# Substitutions in a minibinder against a DUF1573 protein

The target is a DUF1573 domain-containing protein from Crocinitomicaceae.

Target sequence: MRLYFAIIFIALNSALGLGQEAEFHFLEKTTVKLGDFKEGETAKHKFYFVNSGDAPLLIYAADVSCSCTKTKFTSTPIAPGDTSFFEVTFDTNGKYYWQDREILISSNAKKKEKLRIKLYVIPKEEEGH

Starting minibinder: SEEEFDRQVEAALEEILEEVARDPEAEATRRALERASRATLRRVLRRALRARGGTPRFVPASQ

Backbone model:
Amino acid sequence: MRLYFAIIFIALNSALGLGQEAEFHFLEKTTVKLGDFKEGETAKHKFYFVNSGDAPLLIYAADVSCSCTKTKFTSTPIAPGDTSFFEVTFDTNGKYYWQDREILISSNAKKKEKLRIKLYVIPKEEEGH
Amino acid sequence: SEEEFDRQVEAALEEILEEVARDPEAEATRRALERASRATLRRVLRRALRARGGTPRFVPASQ
Repeated sequence: MRLYFAIIFIALNSALGLGQEAEFHFLEKTTVKLGDFKEGETAKHKFYFVNSGDAPLLIYAADVSCSCTKTKFTSTPIAPGDTSFFEVTFDTNGKYYWQDREILISSNAKKKEKLRIKLYVIPKEEEGH
Repeated sequence: SEEEFDRQVEAALEEILEEVARDPEAEATRRALERASRATLRRVLRRALRARGGTPRFVPASQ
């Protein structure tokens, strides 16, 4: 009787508790300096990552502070060990000088991840001189 | 076997490096991989692939 309960208990814990967490491993720093841009240019950057966890990684959303920042990412599950990226684009029109933009990632990973781009926008009128 | 697993890990690492090298917008990632030890990425891949098995894939950011 007690041996059967111990076997069932071990089996239940094995099925329920074995390393089921998705995790981002970014291949570079998540804050990047993109340098100088002339107003009218589009800044683009790809944040490559691997799912370093042992469960499929699901990305629900990437929250940005303005429509000038756009993201692309996969809506399909990313298996453990698979690689993908966030593509971030920034429209420099109507933006001037120092820019610092955060992207908040909503996912099933335990750690909440943030991406950050920093760049400098040279206005068209100053460039003309 | 452990030898086959090691080959799968190295193939996964090489595929990541090739994808990053092919992408003109991934220069910062390429430079980070050249400066940073590939040993860290190899360890990450070993851990993840032991959890699931199979050949890792690159999943494009399609939408």

All structures and effects on binding described here are computer predictions, not measurements.

## Step 1: T29R

Binder Thr29, in helix 2, rests against target Leu27, Glu28 and Tyr48 and hydrogen bonds to Glu28. What does arginine do here?

It underperforms the starting design in silico, so that design remains the parent, the one the next step builds on. Arg29 trades those contacts for a hydrogen bond to target His45, suggesting that compact threonine fits the spot better.

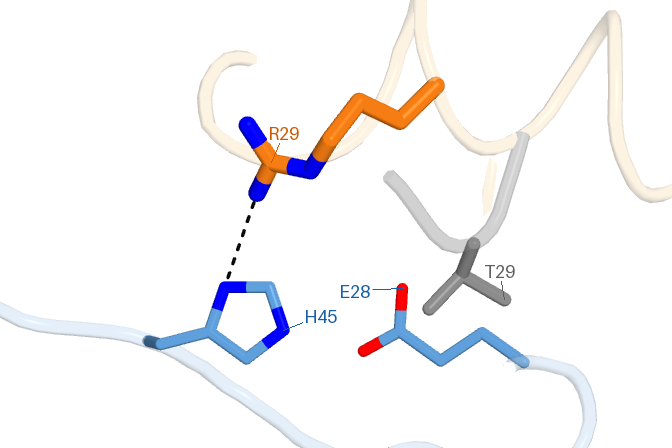
T29R near target Glu28 and His45, with the old binder overlaid on the new pose, the old side chain gray, the new one orange and target residues blue. Only one of the repeated predictions is pictured each time, with dashes for its possible hydrogen bonds; a bond that most other predictions lack is treated as absent in the text.

## Step 2: A48F/F58W

Binder Ala48, in helix 3, touches target Ser52 and Pro80, while Phe58, in the tail loop, lies on target Tyr48, Thr83, Ser84 and Phe85. How do phenylalanine and tryptophan fare in their places?

The pair is expected to hurt badly and is dropped. No reliable binding pose emerges. Crowding is plausible, but either substitution could be responsible.

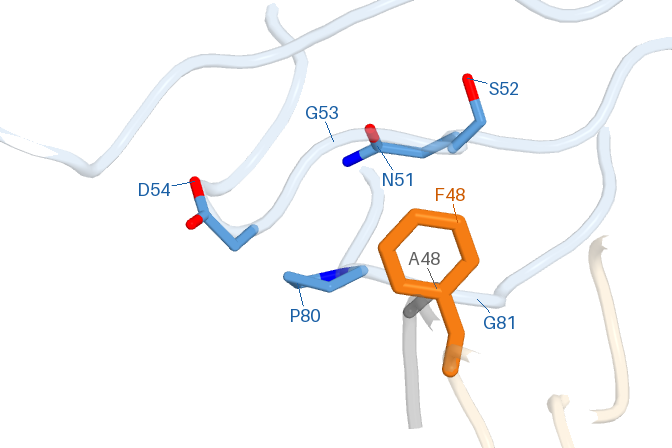
A48F beside target Ser52, Asp54, Pro80 and Gly81.

## Step 3: I16R/A28Q

Binder Ile16, in helix 1, contacts target Thr83, and Ala28, in helix 2, grazes target Glu28 and His45. What if they become arginine and glutamine?

This variant greatly underperforms in silico and is discarded, with no dependable pose to inspect. Partly burying a charge at position 16 may be costly, though that effect is not isolated.

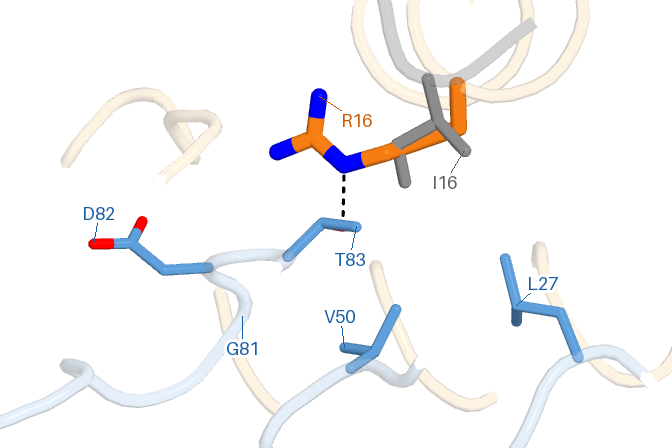
I16R with target Leu27, Val50 and Thr83.

## Step 4: V20F/A28E

Binder Val20, in helix 1, leans on target Tyr48, while Ala28 sits at the interface's edge. What comes of phenylalanine and glutamate?

They are expected to hurt, and the parent stays. The binder's placement becomes uncertain. The ring might crowd target Tyr48, or the new acid might repel target Glu28.

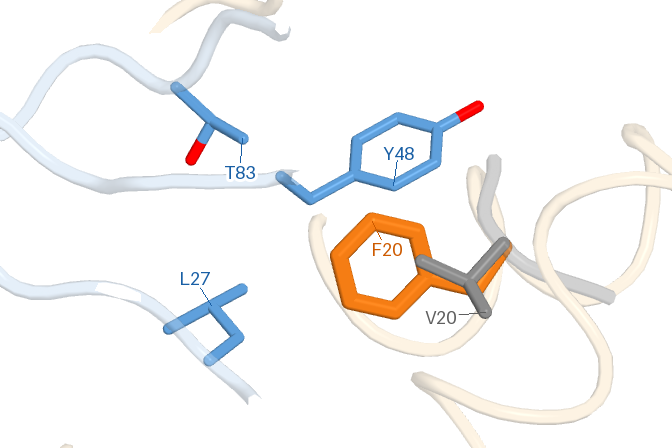
V20F with target Leu27, Tyr48 and Thr83.

## Step 5: E25Y/L45E

Binder Glu25, in the loop after helix 1, touches target Lys44 and lies near the similarly charged Glu87. Binder Leu45, in helix 3, meets target Gly81. Do tyrosine and glutamate change anything?

The variant roughly ties the parent in silico and is not kept. Tyr25 still touches target Lys44 and adds backbone hydrogen bonds to His45 and Lys46. Binder Glu45 still meets target Gly81. The substitutions may each be neutral or may cancel.

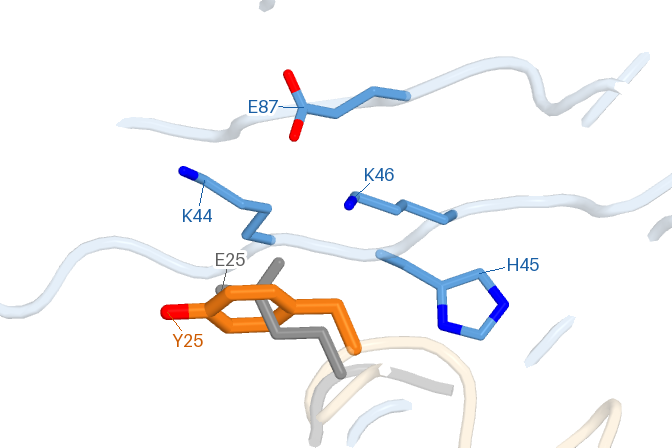
E25Y among target Lys44, His45, Lys46 and Glu87.

## Step 6: V44I

Binder Val44, in helix 3, sits against target His25 and Ser52. Does isoleucine's extra carbon matter?

It is expected to make little difference, so valine stays. Ile44 keeps the same partners, and small gains and losses in nearby packing appear to balance.

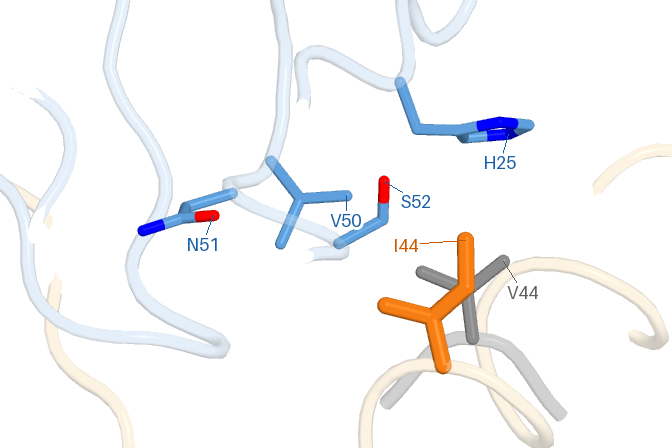
V44I with target His25, Val50 and Ser52.

## Step 7: A51R/P56Y

Binder Ala51, in helix 3, contacts target Asp54, and Pro56, in the tail, only brushes target Gly81 and Asp82. What happens with arginine and tyrosine?

The pair outperforms in silico and becomes the parent. Arg51 forms a salt bridge with target Asp54. Tyr56 spreads over target Gly81, Asp82 and Thr83 and hydrogen bonds to Thr83. Both the charge pairing and the broader coverage could contribute.

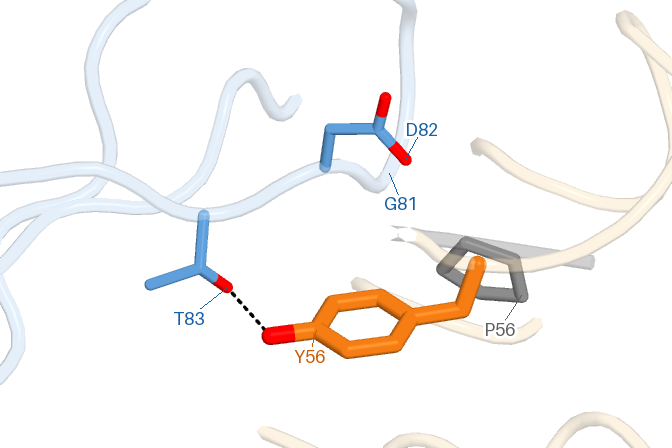
P56Y beside target Gly81, Asp82 and Thr83.

## Step 8: A28L/R51A

Binder Ala28 skims target Glu28, Val32 and His45, while Arg51 pairs with target Asp54. What if the first grows to leucine and the second reverts to alanine?

The computed result is about level, and the parent keeps Ala28 and Arg51. Leu28 settles against target Val32 and His45, while Ala51 touches target Asp54 without a salt bridge. This hints that Tyr56 supplies much of the previous gain, unless leucine is compensating for the lost bridge.

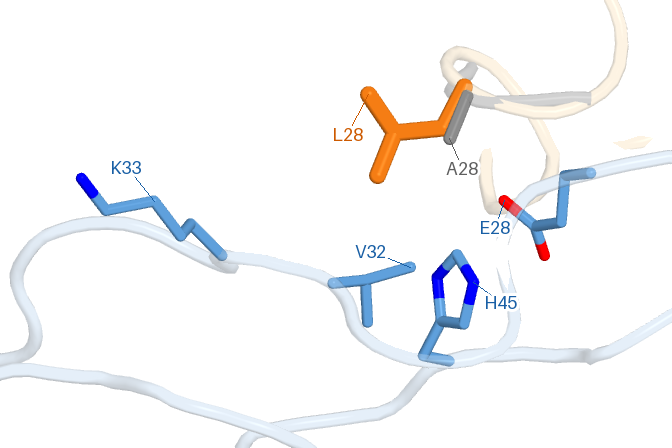
A28L with target Glu28, Val32, Lys33 and His45.

## Step 9: E19R

Binder Glu19, in helix 1, rests on target Tyr48. What does reversing its charge do?

Arginine is expected to help and is carried forward. Arg19 itself hardly reaches the tyrosine. Elsewhere, binder Glu25 gains a salt bridge to target Lys46 and a backbone hydrogen bond to His45, and binder Val59 meets target Ile78. The benefit may be indirect, through charge balance or a small shift in pose.

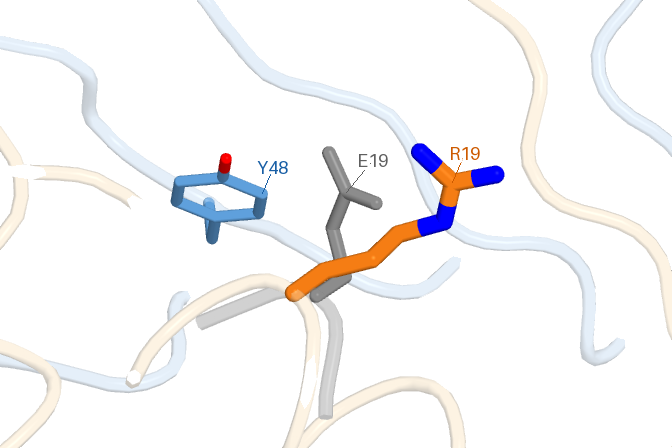
E19R near target Tyr48.

## Step 10: S62A

Binder Ser62, near the tail's tip, hydrogen bonds to target Ser75. What happens without its hydroxyl?

Alanine performs much like the parent in silico and is not adopted. The bonding to Ser75 disappears, but Ala62 pairs backbone to backbone with target Phe73, so the hydroxyl seems dispensable.

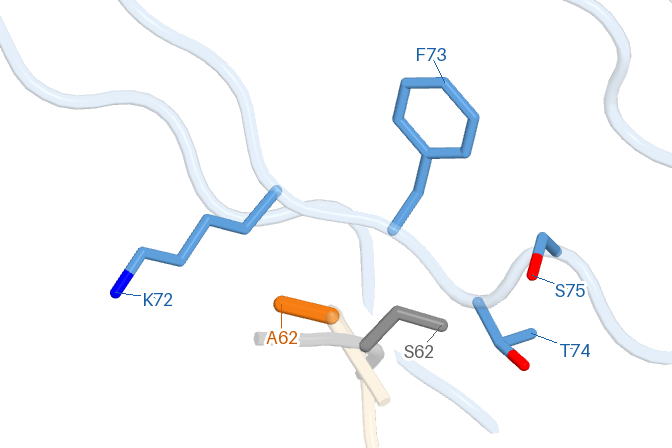
S62A with target Lys72, Phe73, Thr74 and Ser75.

## Step 11: A48G/S62A

Binder Ala48 touches target Pro80, and Ser62 bonds to target Ser75. What if both are trimmed, to glycine and alanine?

This is expected to neither help nor hurt, and the parent stands. Both new residues make only glancing contact, and binder Tyr56 slips off target Gly81. Apparently neither trimmed side chain carries much of the interface.

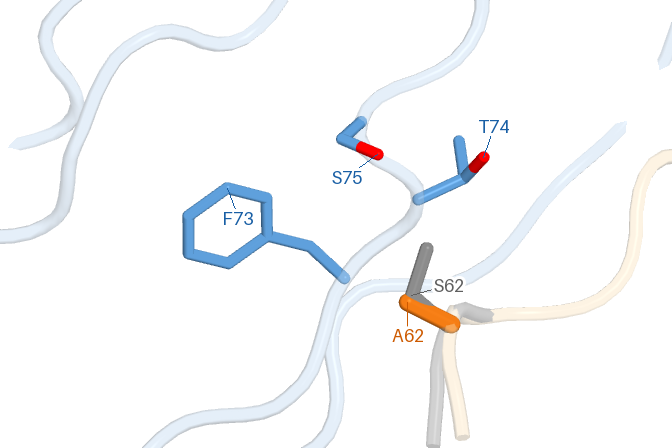
S62A beside target Phe73, Thr74 and Ser75.

## Step 12: I16L/E25N

Binder Ile16 contacts target Thr83. Binder Glu25 lies along target Lys44, His45 and Lys46, bridging to Lys46 but sitting close to Glu87. How do leucine and asparagine compare?

Together they outperform the parent in silico and replace it. Leu16 reaches target Leu27 as well as Thr83, and binder Leu33 also meets Leu27. Asn25 gives up the salt bridge but keeps the backbone hydrogen bonds and removes the charge near target Glu87. Better hydrophobic packing or less repulsion could explain the gain, although removing that charge in step 5 brings no net benefit.

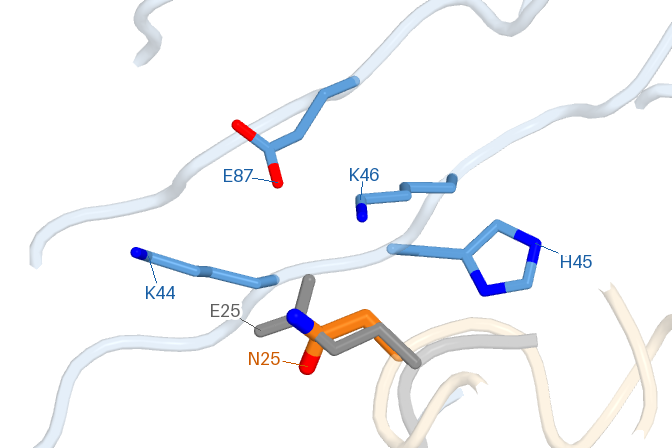
E25N among target Lys44, His45, Lys46 and Glu87.

## Step 13: A48I/L49F

In helix 3, binder Ala48 and Leu49 sit against target Pro80 and Gly81, respectively. What do isoleucine and phenylalanine bring?

They underperform severely in silico, yield no trustworthy pose and are dropped. Alongside steps 2 and 11, this suggests that position 48 has little spare room, though it is never enlarged alone.

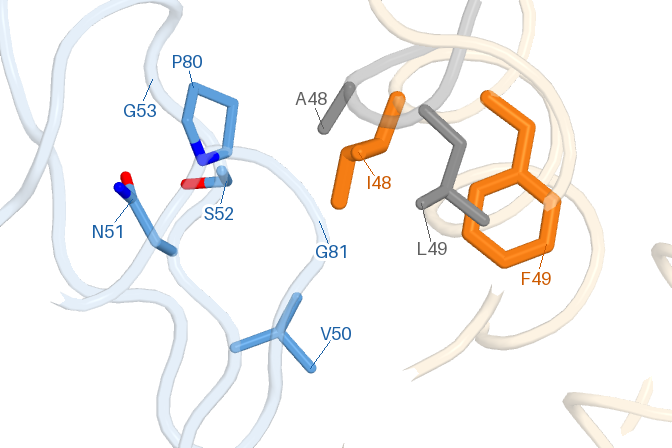
A48I/L49F with target Val50, Ser52, Pro80 and Gly81.

## Step 14: R19V/S62R

Binder Arg19 is just within reach of target Tyr48, while Ser62 hydrogen bonds to target Phe73 and Ser75. What follows from valine and arginine?

The combination is expected to hurt greatly and is set aside. Val19 does contact target Tyr48, but Arg62 loses serine's hydrogen bonds, and binder Asn25, Ala28 and Val44 shed contacts too. A long side chain may unsettle the tail, and removing Arg19 may undo its earlier benefit.

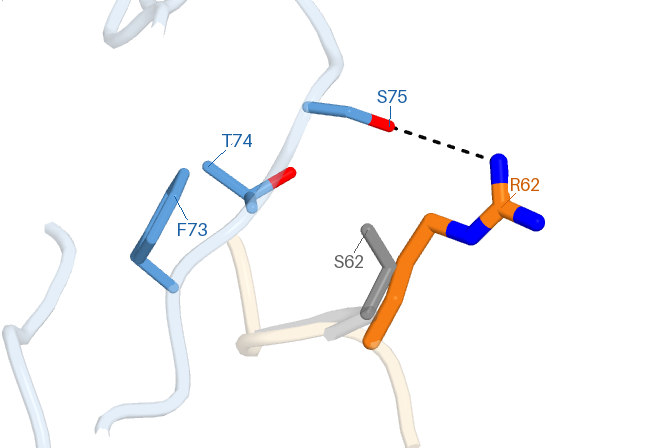
S62R near target Phe73, Thr74 and Ser75.

## Step 15: L16H/L45M

Binder Leu16 touches target Leu27 and Thr83, and Leu45 now rests on target Val50. How do histidine and methionine fare?

The variant underperforms by a wide margin in silico, so both leucines stay. Its pose is too uncertain to read. As in step 3, a more polar residue at position 16 may disrupt hydrophobic packing, but methionine's role is unresolved.

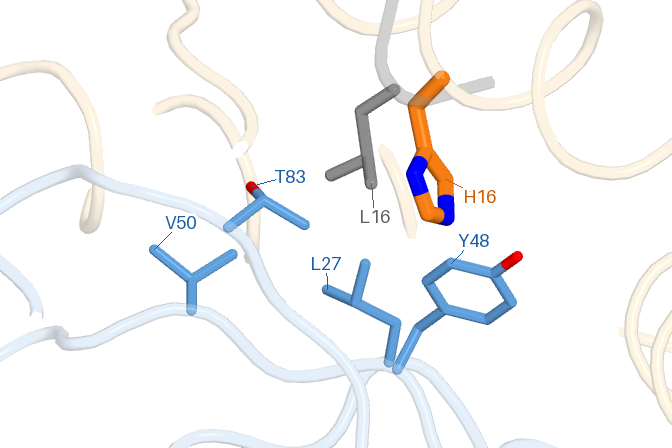
L16H with target Leu27, Tyr48, Val50 and Thr83.

## Step 16: R57L

Binder Arg57, in the tail, hydrogen bonds through its backbone to target Asp82 and Thr83. Does switching the side chain to leucine matter?

It is expected to hurt substantially, and arginine is retained. Leu57 preserves those bonds, so its own contacts do not explain the drop. Farther away, binder Asn25 loses its bond to target His45, and binder Leu33 leaves target Leu27. Positive charge near target Asp82, which Arg57 salt bridges in the starting design, may matter.

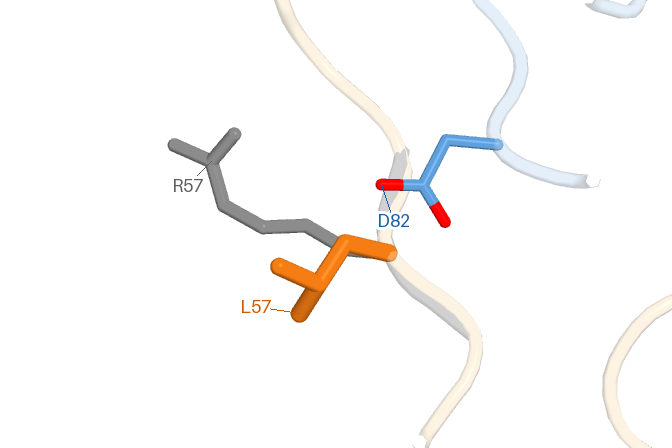
R57L beside target Asp82.

## Step 17: N25D/Y56F

Binder Asn25 touches target Lys44 and makes backbone bonds to His45 and Lys46. Binder Tyr56 covers target Asp82 and hydrogen bonds to Thr83. What about their close relatives, aspartate and phenylalanine?

These underperform sharply in silico and are not kept. Asp25 returns a negative charge near target Glu87 and loses the His45 bond. Phe56 merely touches target Thr83, without a hydrogen bond. Repulsion, the missing hydroxyl or both could be responsible.

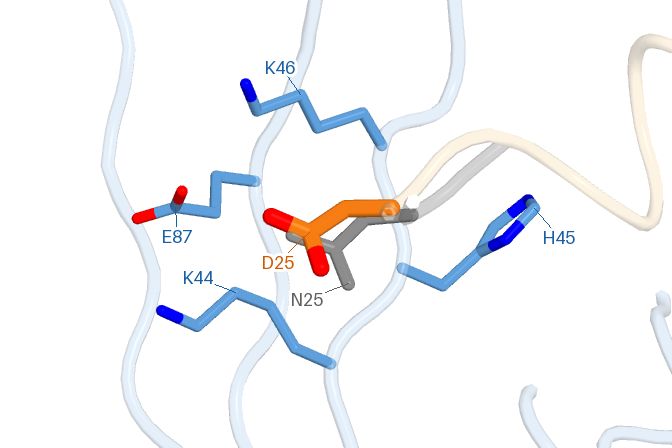
N25D among target Lys44, His45, Lys46 and Glu87.

## Step 18: E34R/A36R

Binder Glu34, in helix 2, and Ala36, in the following loop, have no consistent contact with the target. What if both become arginine?

The pair is expected to help and is adopted. Arg34 still has no regular partner, and Arg36 only grazes target Leu27 and Glu28, so direct contacts do not explain the gain. Longer-range attraction to acidic target residues such as Glu28 is one possibility.

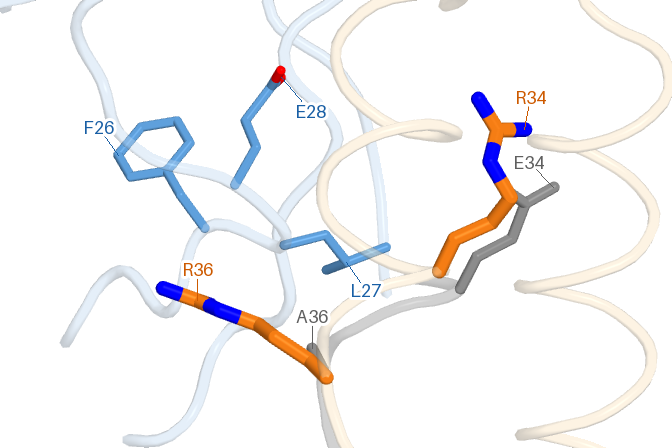
E34R/A36R with target Phe26, Leu27 and Glu28.

## The resulting design

The best design carries I16L/E19R/E25N/E34R/A36R/A51R/P56Y. It far outperforms the start in silico, and its interface is predicted with confidence.

Final sequence: SEEEFDRQVEAALEELLERVARDPNAEATRRALRRRSRATLRRVLRRALRRRGGTYRFVPASQ

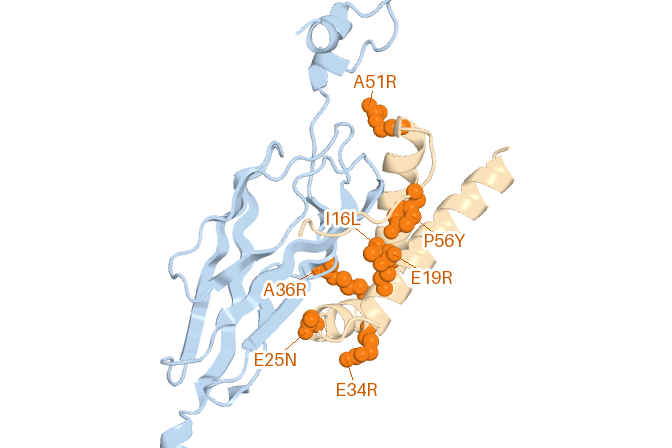
The whole final complex, with the target pale blue, the binder pale orange and side chains that differ from the start as orange spheres.

## What this target wants from a binder

The predictions favor aliphatic side chains over target Leu27, Tyr48 and Val50, supplied by binder Leu16, Val20, Leu33, Leu41, Val44 and Leu45. Beside them, compact Thr29 hydrogen bonds to target Glu28 and is preferred to arginine. Binder position 48, facing target Pro80, appears best kept small.

The modelled tail is another anchor. Binder Arg57 and Val59 pair their backbones with target Thr83, while Phe58 covers target Tyr48 and Phe85. Arginine is strongly favored over leucine at position 57, and position 56 seems suited to tyrosine, which offers both a ring and a hydrogen bond.

Around the edge, binder Asp23, Arg51 and Arg52 complement target Lys46, Asp54 and Asp82, although the Arg51 bridge may be optional and the others are untested. The favored designs also carry neutral asparagine at binder position 25 and arginines at 19, 34 and 36, even though those arginines make little or no direct contact.

The predictions argue against polar or charged residues at binder position 16, added bulk at 20, 48 or 58, aspartate at 25 and arginine at 62. Each of those warnings comes from paired substitutions, so they are less certain than the case for keeping Thr29 and Arg57.